Changes to a nanobody against a transposon-derived beta-barrel domain, mutant by mutant

The target is the retrovirus-related Pol polyprotein from transposon TNT 1-94-like beta-barrel domain-containing protein, from rosids; the sequence shown may be one domain of it.

Target sequence: MLLMAYMDMNKADREDMWFLDSGSSNHMCGMKEYFSDSDESFKDSVNLANNSSMVVIGKGNVRLQVNGIVQIITRVFYVSELKNNLLSIGQLQEIGLTILFQSGKCKVFHPKRGLIMEMKMSSNRMFILLLSLSLEHLLV

Starting nanobody, numbered straight along the chain: DVQLVESGGGLVQPGGSLRLSCAASESDFSGYIWAWYRQGPGEQRELVAVISVSGSTSYADSVKGRFTISRDNAKNMVYLLMSNLRPEDTAVYYCNRIGEEPWGQGTQVTVSS

Every structure and every binding outcome below is computed by a model, and none of it has been measured in an experiment.

The first mutant combines D28W, Y32T and I33H, all in CDR1 of the binder. In the starting design, which is the first incumbent, Asp28 forms a salt bridge with the target's Lys83 and Tyr32 packs on that same lysine. Ile33 sits against the target's Met4, Phe19 and Asn84, and its backbone hydrogen-bonds to Asn84. With the three changes, predicted binding is far weaker, and the incumbent stays. The model finds no placement it trusts, so there are no new contacts to read. One likely factor is His33, a polar side chain where a greasy one met Met4 and Phe19.

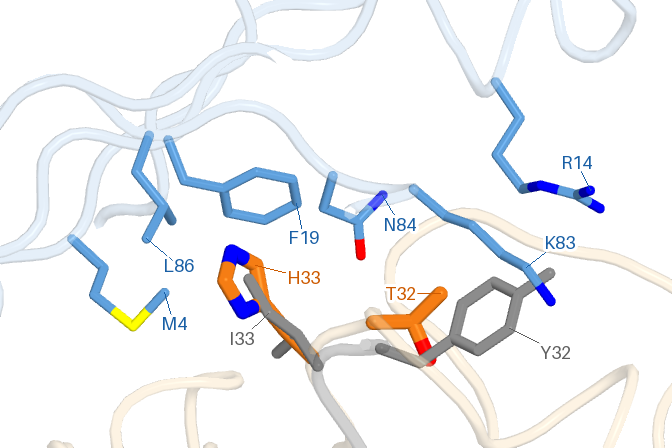
Close-up of I33H and Y32T near the target's Met4, Phe19, Lys83 and Asn84, with the old side chains in gray, the new ones in orange and the target's residues in blue. Here and below, any dashes link polar atoms that lie close in one sampled model; the text counts only contacts that most of the models share.

Next come G31A, Y32W and S56R. The binder's Gly31 makes backbone-to-backbone hydrogen bonds with the target's Lys83 and Asn84, Tyr32 lies on Lys83, and Ser56 in CDR2 touches the target's Leu2 and hydrogen-bonds to its Asp21. The modelled interface deteriorates severely, and the incumbent is kept. Again the model settles on no reliable pose. A long arginine in the place of a small serine may be part of the trouble, though nothing here separates the three changes.

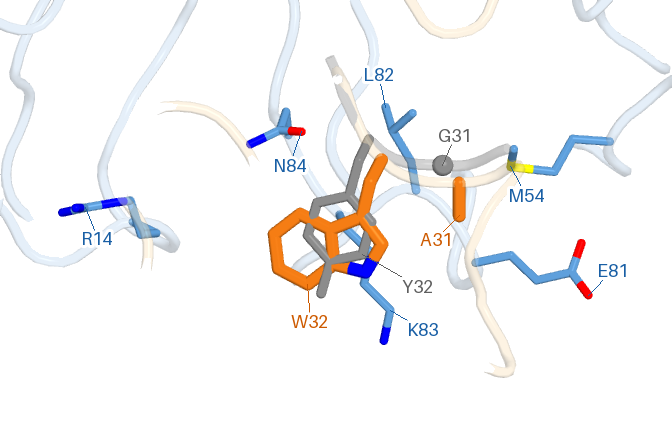
Close-up of G31A and Y32W near the target's Glu81, Leu82, Lys83 and Asn84.

The third mutant carries G31Y, I33Y and V53M. Gly31 and Ile33 make the contacts already described, while Val53 in CDR2 packs on the target's Leu48 and Leu82 and pairs backbone to backbone with Ala49. Predicted binding is weaker, so none of this is carried forward. Locally the contacts look richer: Tyr31 reaches the target's Leu48, Met54 and Glu81, Tyr33 adds Leu86 and a hydrogen bond to Asp21, and Met53 keeps what Val53 had. Elsewhere, though, the binder's Ser52 and Ser54 lose their hydrogen bonds to Asp21, and Asn73 loses its bond to the target's Ser52. Those polar losses probably outweigh the gains.

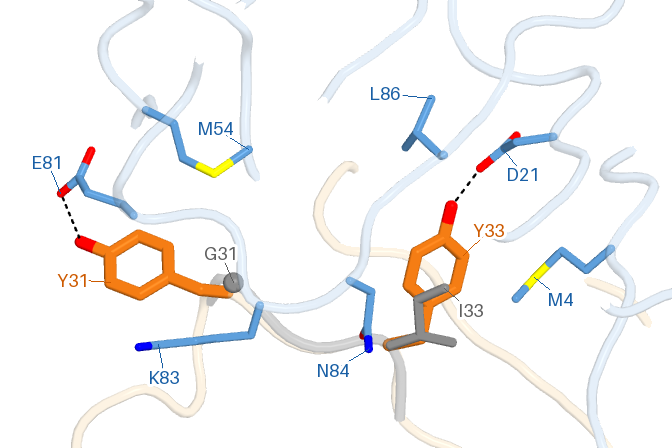
Close-up of I33Y and G31Y with the target's Met4, Asp21, Glu81, Lys83 and Asn84.

S30I and I98M are tested together. The binder's Ser30 makes only slight contact with the target's Leu48 and Met54. Ile98, in CDR3, packs on Phe19 and hydrogen-bonds through its backbone to Arg14. Predicted binding is about the same, and the incumbent remains. Ile30 now packs properly on Leu48 and Met54, while Met98 keeps the bond to Arg14 but trades Phe19 for Met4. Swapping one nonpolar contact for another plausibly leaves little net effect.

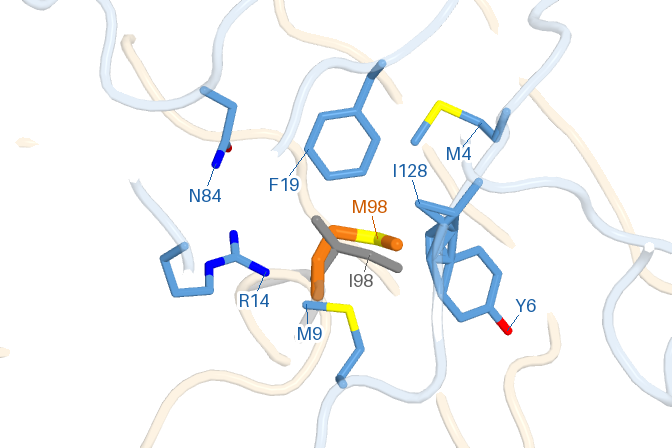
Close-up of I98M near the target's Met4, Arg14 and Phe19.

Two neighbors in CDR2 change in the next mutant, S54R and G55L. The binder's Ser54 hydrogen-bonds to the target's Asp21 and packs on Gly23, and Gly55 only grazes Ala49. The modelled interface deteriorates, so both changes are dropped. Arg54 ends up against the target's Val46 and Leu55 packs on Ala49, while hydrogen bonds from Gly31 to Asn84 and from Ser52 to Asp21 disappear. A charged side chain resting on a valine is a poor match in polarity, which may explain part of the loss.

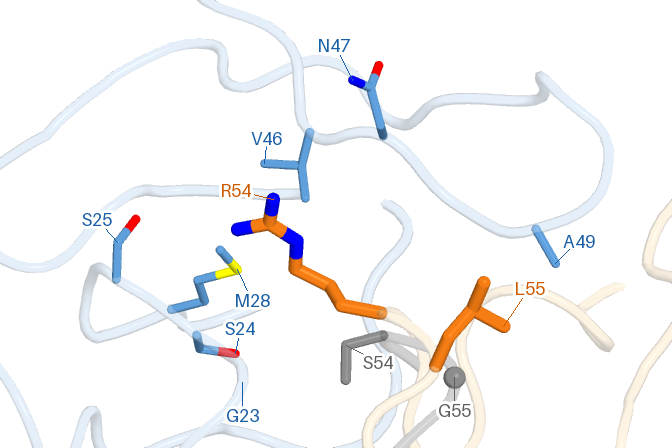
Close-up of S54R and G55L near the target's Gly23, Val46 and Ala49.

S52T plus S56E follows. Both binder serines hydrogen-bond to the target's Asp21, and Ser56 also packs on Leu2. This mutant's predicted binding is weaker, and the incumbent holds. Thr52 packs on Met4 without the Asp21 bond. Glu56 touches Leu2 and Gly23 and its side chain bonds to Gly23's backbone, but it brings a negative charge close to Asp21. Repulsion between like charges is a reasonable suspect, although the Ser54 bond to Asp21 is lost as well.

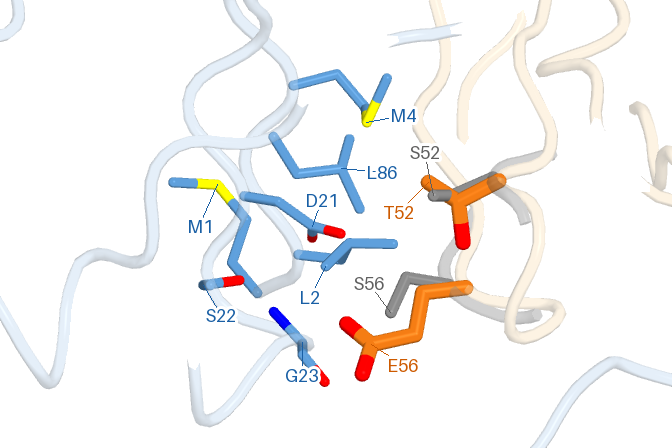
Close-up of S56E and S52T near the target's Leu2, Met4, Asp21 and Gly23.

The mutant after that has S58N in CDR2 and G99F in CDR3. The binder's Ser58 barely reaches the target's Leu2 and Met126, and Gly99 has no lasting contact. Here the modelled interface improves, and both changes are carried forward in a new incumbent. Asn58 packs on Met126. Phe99 packs on the target's Tyr6, Met17, Phe19 and Ile128, and its backbone hydrogen-bonds to Arg14. A large aromatic side chain among nonpolar neighbors probably helps, but the two changes are not tested apart.

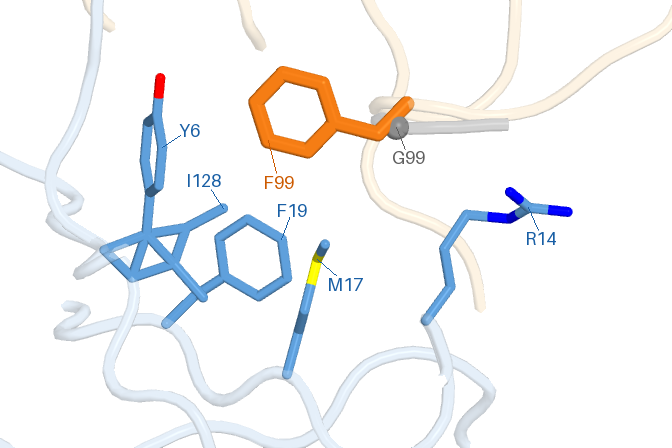
Close-up of G99F with the target's Tyr6, Arg14, Met17, Phe19 and Ile128.

D28N and E100R are made on that new incumbent. The binder's Asp28 has its salt bridge with the target's Lys83, and Glu100 has one with Arg14. Predicted binding is weaker, so both acids stay. Asn28 still packs on Lys83 without a charge pair, Arg100 finds a new salt bridge with the target's Glu15, and Phe99 loses Phe19. Putting a positive side chain where a negative one paired with Arg14 is the likeliest drawback.

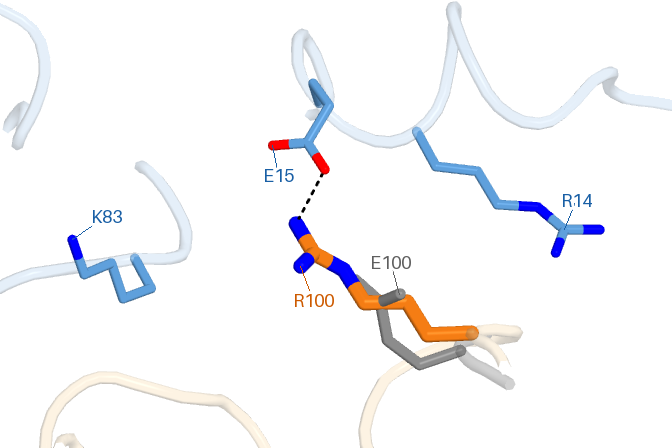
Close-up of E100R near the target's Arg14, Glu15 and Lys83.

The same pair returns with a third change: D28N, V53P and E100R. Val53 is the residue that packs on the target's Leu48 and Leu82 and pairs with Ala49's backbone. Once more the modelled interface deteriorates, and the incumbent is unchanged. Asn28 now bonds to Glu81's backbone, and Pro53 keeps the Ala49 pairing and Leu82 but not Leu48. Arg100 has only fleeting contacts, and Phe99 loses Met17 and Phe19. The missing Glu100–Arg14 charge pair again seems a fair inference, with Pro53's share unknown.

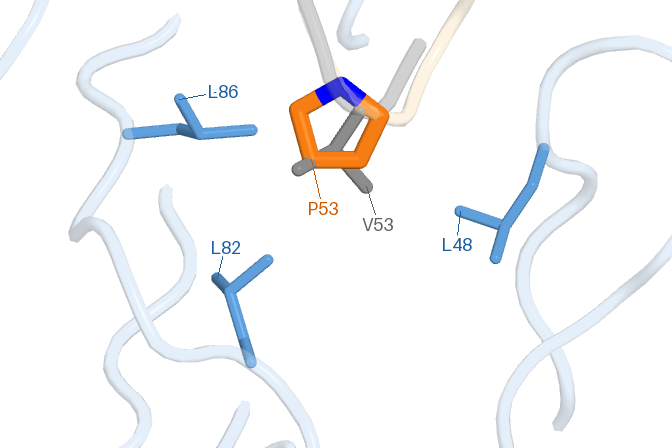
Close-up of V53P near the target's Leu48, Leu82 and Leu86.

D28N appears again, now with S30K and S56T. In the incumbent, the binder's Ser56 packs on the target's Leu2, bonds to Asp21 and also bonds to Gly23's backbone; Ser30 does little. Predicted binding comes out level, and nothing is carried forward. Asn28 gives up the salt bridge with Lys83, but Lys30 gains one with Glu81, bonds to Ser53's backbone and packs on Leu48 and Met54. Thr56 keeps both hydrogen bonds and adds Met1. One charge pair gained for one lost would fit an even result.

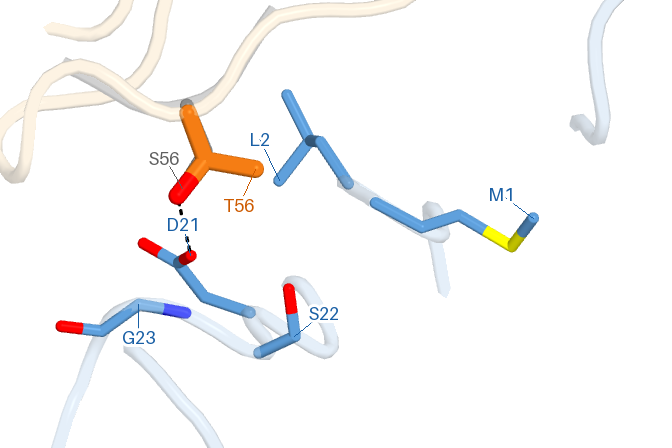
Close-up of S56T near the target's Met1, Leu2, Asp21 and Gly23.

V50I and S56H make up the next mutant. The binder's Val50 packs on the target's Met4 and Met126, and Ser56 is as just described. Predicted binding is weaker, leaving the incumbent in place. Ile50 keeps the same two partners, while His56 packs on Leu2 and Gly23 with neither of serine's hydrogen bonds. The lost bond to Asp21 is the more visible cost.

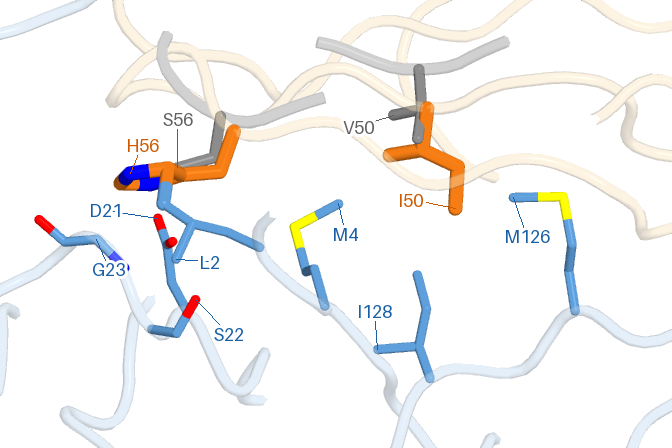
Close-up of S56H and V50I near the target's Leu2, Met4, Asp21, Gly23 and Met126.

Three loops' worth of contacts are touched by Y32A, S54P and F99L. Tyr32 packs on the target's Lys83, Ser54 bonds to Asp21, and Phe99 packs on Tyr6, Met17, Phe19 and Ile128. The modelled interface deteriorates, so Phe99 and the others are retained. Ala32 hardly meets Lys83, and Pro54 packs on Asp21 and Gly23 with a backbone pairing to Ala49. Leu99 keeps the backbone bond to Arg14 but packs only on Met17. Leucine's smaller, non-aromatic side chain plausibly fills this nonpolar area less well.

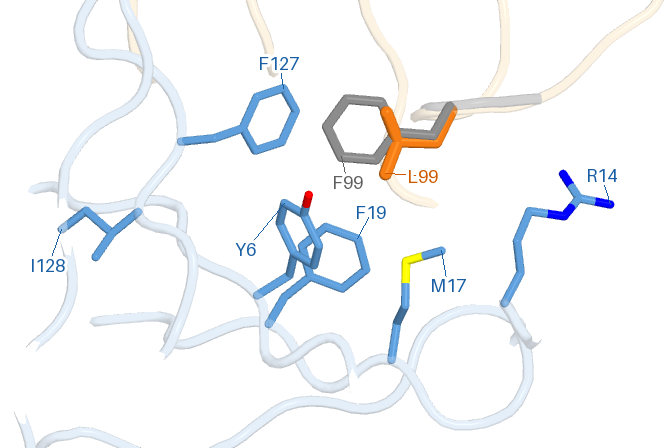
Close-up of F99L near the target's Tyr6, Arg14, Met17, Phe19 and Ile128.

I33V and S56Y are paired next. Ile33 covers the target's Met4, Phe19 and Asn84, and Ser56 holds Asp21 and Gly23's backbone. Predicted binding is far weaker, and the incumbent stands. Val33 keeps its backbone bond to Asn84 but no longer packs on Met4 or Phe19; Tyr56 packs on Leu2 and Gly23 without the hydrogen bonds. The shorter valine and the lost Asp21 bond may both contribute.

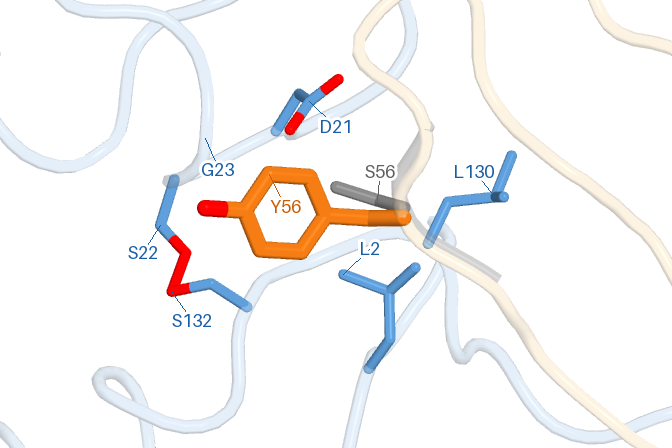
Close-up of S56Y near the target's Leu2, Asp21 and Gly23.

V53Y, S56K and N58Y all fall in CDR2. The binder's Val53 packs on the target's Leu48 and Leu82, Ser56 bonds to Asp21, and Asn58 packs on Met126. The modelled interface is far worse, so the incumbent goes on unaltered. Tyr53 gains Met54, Asn84 and Leu86, Lys56 touches only Gly23, and Tyr58 moves to Leu2. Ser52, Ser54 and position 56 all lose their hydrogen bonds to Asp21, a polar loss that the extra packing probably cannot repay.

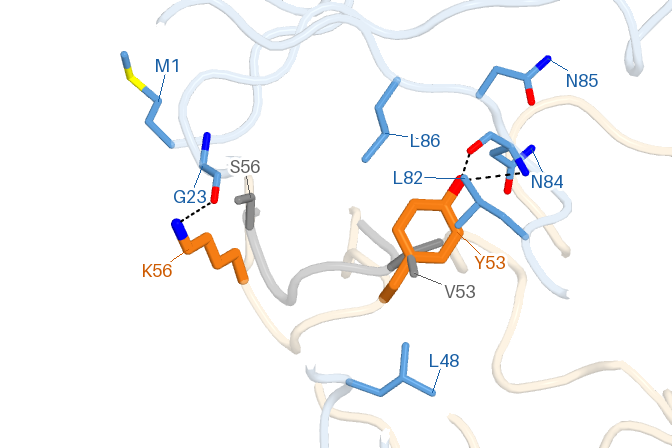
Close-up of V53Y and S56K near the target's Gly23, Leu82, Asn84 and Leu86.

G31P, G55Q and Y59A come next. Gly31 pairs with the backbones of the target's Lys83 and Asn84, Gly55 grazes Ala49, and Tyr59 has no steady contact. Predicted binding is weaker, and the changes are discarded. Pro31 keeps only the Lys83 pairing, Gln55 packs on Ala49, and Ala59 scarcely touches Arg125 and Met126. Asp28 loses Lys83 altogether, and Val53 loses its pairing with Ala49. A rigid proline replacing a flexible glycine may disturb the loop.

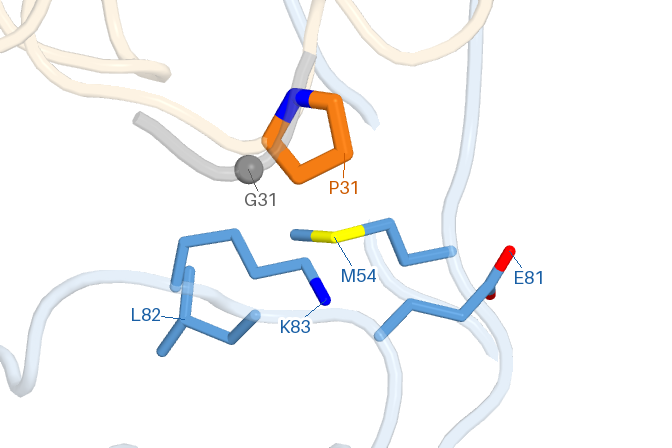
Close-up of G31P near the target's Met54, Glu81, Leu82 and Lys83.

The next mutant is Y32F plus S54R plus S56R. Tyr32 packs on the target's Lys83, and both serines hydrogen-bond to Asp21. Predicted binding is far weaker, and the incumbent is kept. No dependable pose emerges, so its contacts cannot be compared. Two long, charged side chains in place of two small serines are a likely burden.

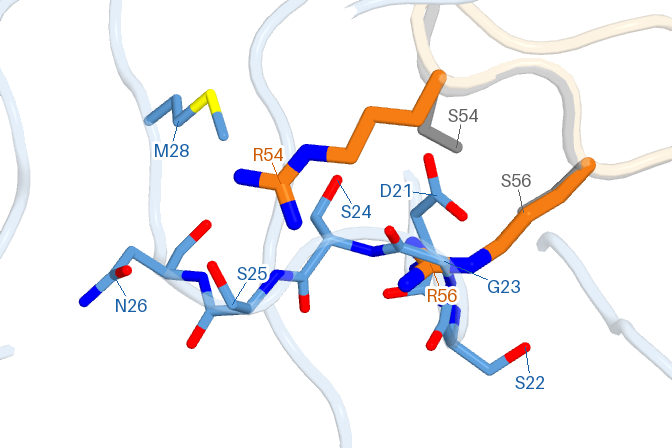
Close-up of S56R and S54R, laid onto the earlier design's pose, near the target's Asp21, Gly23, Ser24 and Met28.

N58T and Y59L are tried together. The binder's Asn58 packs on the target's Met126, and Tyr59 has no steady contact. The prediction hardly moves, so the incumbent keeps its place. Thr58 still packs on Met126 and its side chain bonds to Leu2's backbone, while Leu59 just grazes Met126. Both 58 side chains are modest in size and polar, which may be why the swap matters little.

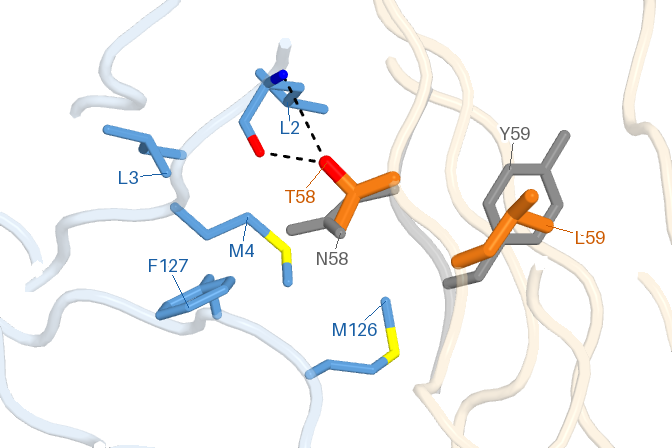
Close-up of N58T and Y59L near the target's Leu2, Met4 and Met126.

S30K, V53P and S54F form another triple. Ser30 barely meets the target's Leu48 and Met54, Val53 packs on Leu48 and Leu82, and Ser54 bonds to Asp21 and packs on Gly23. Predicted binding is stronger, and all three changes are carried forward. Lys30 forms a salt bridge with Glu81 and bonds to Ser53's backbone. Pro53 keeps only the Ala49 pairing. Phe54 packs on Gly23, Ser24, Met28, Val46, Asn47, Leu48 and Leu86. Its aromatic bulk against nonpolar residues probably outweighs the lost Asp21 bond, but no mutant isolates it.

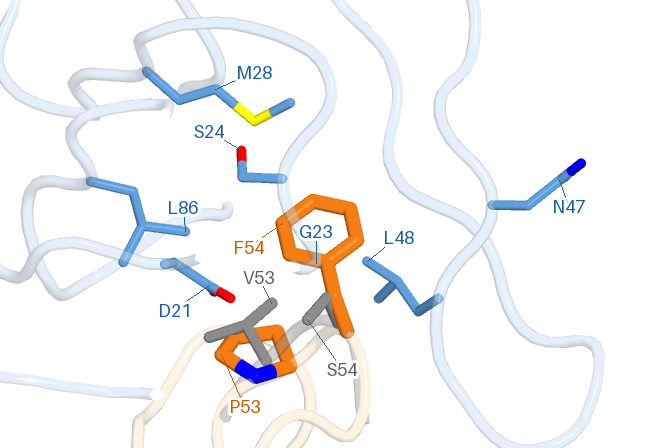
Close-up of S54F and V53P near the target's Gly23, Met28, Asn47, Leu48 and Leu86.

That mutant is the overall best, with S30K, V53P, S54F, S58N and G99F relative to the start, and its predicted binding is far stronger than the starting design's.

Final sequence: DVQLVESGGGLVQPGGSLRLSCAASESDFKGYIWAWYRQGPGEQRELVAVISPFGSTNYADSVKGRFTISRDNAKNMVYLLMSNLRPEDTAVYYCNRIFEEPWGQGTQVTVSS

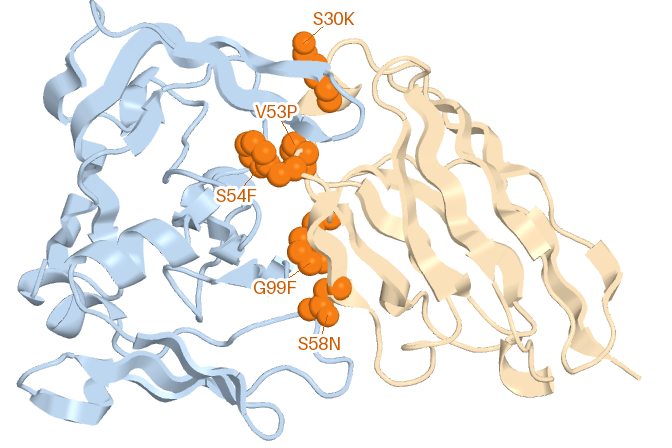
The whole final complex, with the target in pale blue, the binder in pale orange and the side chains that differ from the start as orange spheres.

What does this target want from a binder? The predictions favor large aromatic side chains at two places: position 99, near the target's Met4, Met17, Phe19 and Phe127, and position 54, near Met28, Val46, Leu48 and Leu86. Leucine at 99 and arginine or proline at 54 appear only in weaker mutants, always alongside other changes.

Position 56 favors a small side chain with a hydroxyl that can bond to Asp21. Threonine sits in an even mutant, while arginine, glutamate, histidine, tyrosine and lysine all sit in weaker ones. Position 58 accepts asparagine or threonine, and its one tyrosine mutant does much worse.

For charge, the predictions favor keeping Glu100 opposite Arg14, since arginine there accompanies weaker binding twice. Lys30 suits Glu81. Asp28 pairs with Lys83, yet asparagine there is tolerated in one even mutant, so that charge looks helpful rather than essential.

In CDR1, Gly31, Tyr32 and Ile33 are best left alone: every replacement tried belongs to a weaker mutant, though never by itself. Proline at 53 occurs in both a weaker mutant and the best one, so its own effect stays open. The broad advice is to put aromatic bulk against the nonpolar patches, match charges to Arg14 and Glu81, and avoid crowding the serines around Asp21.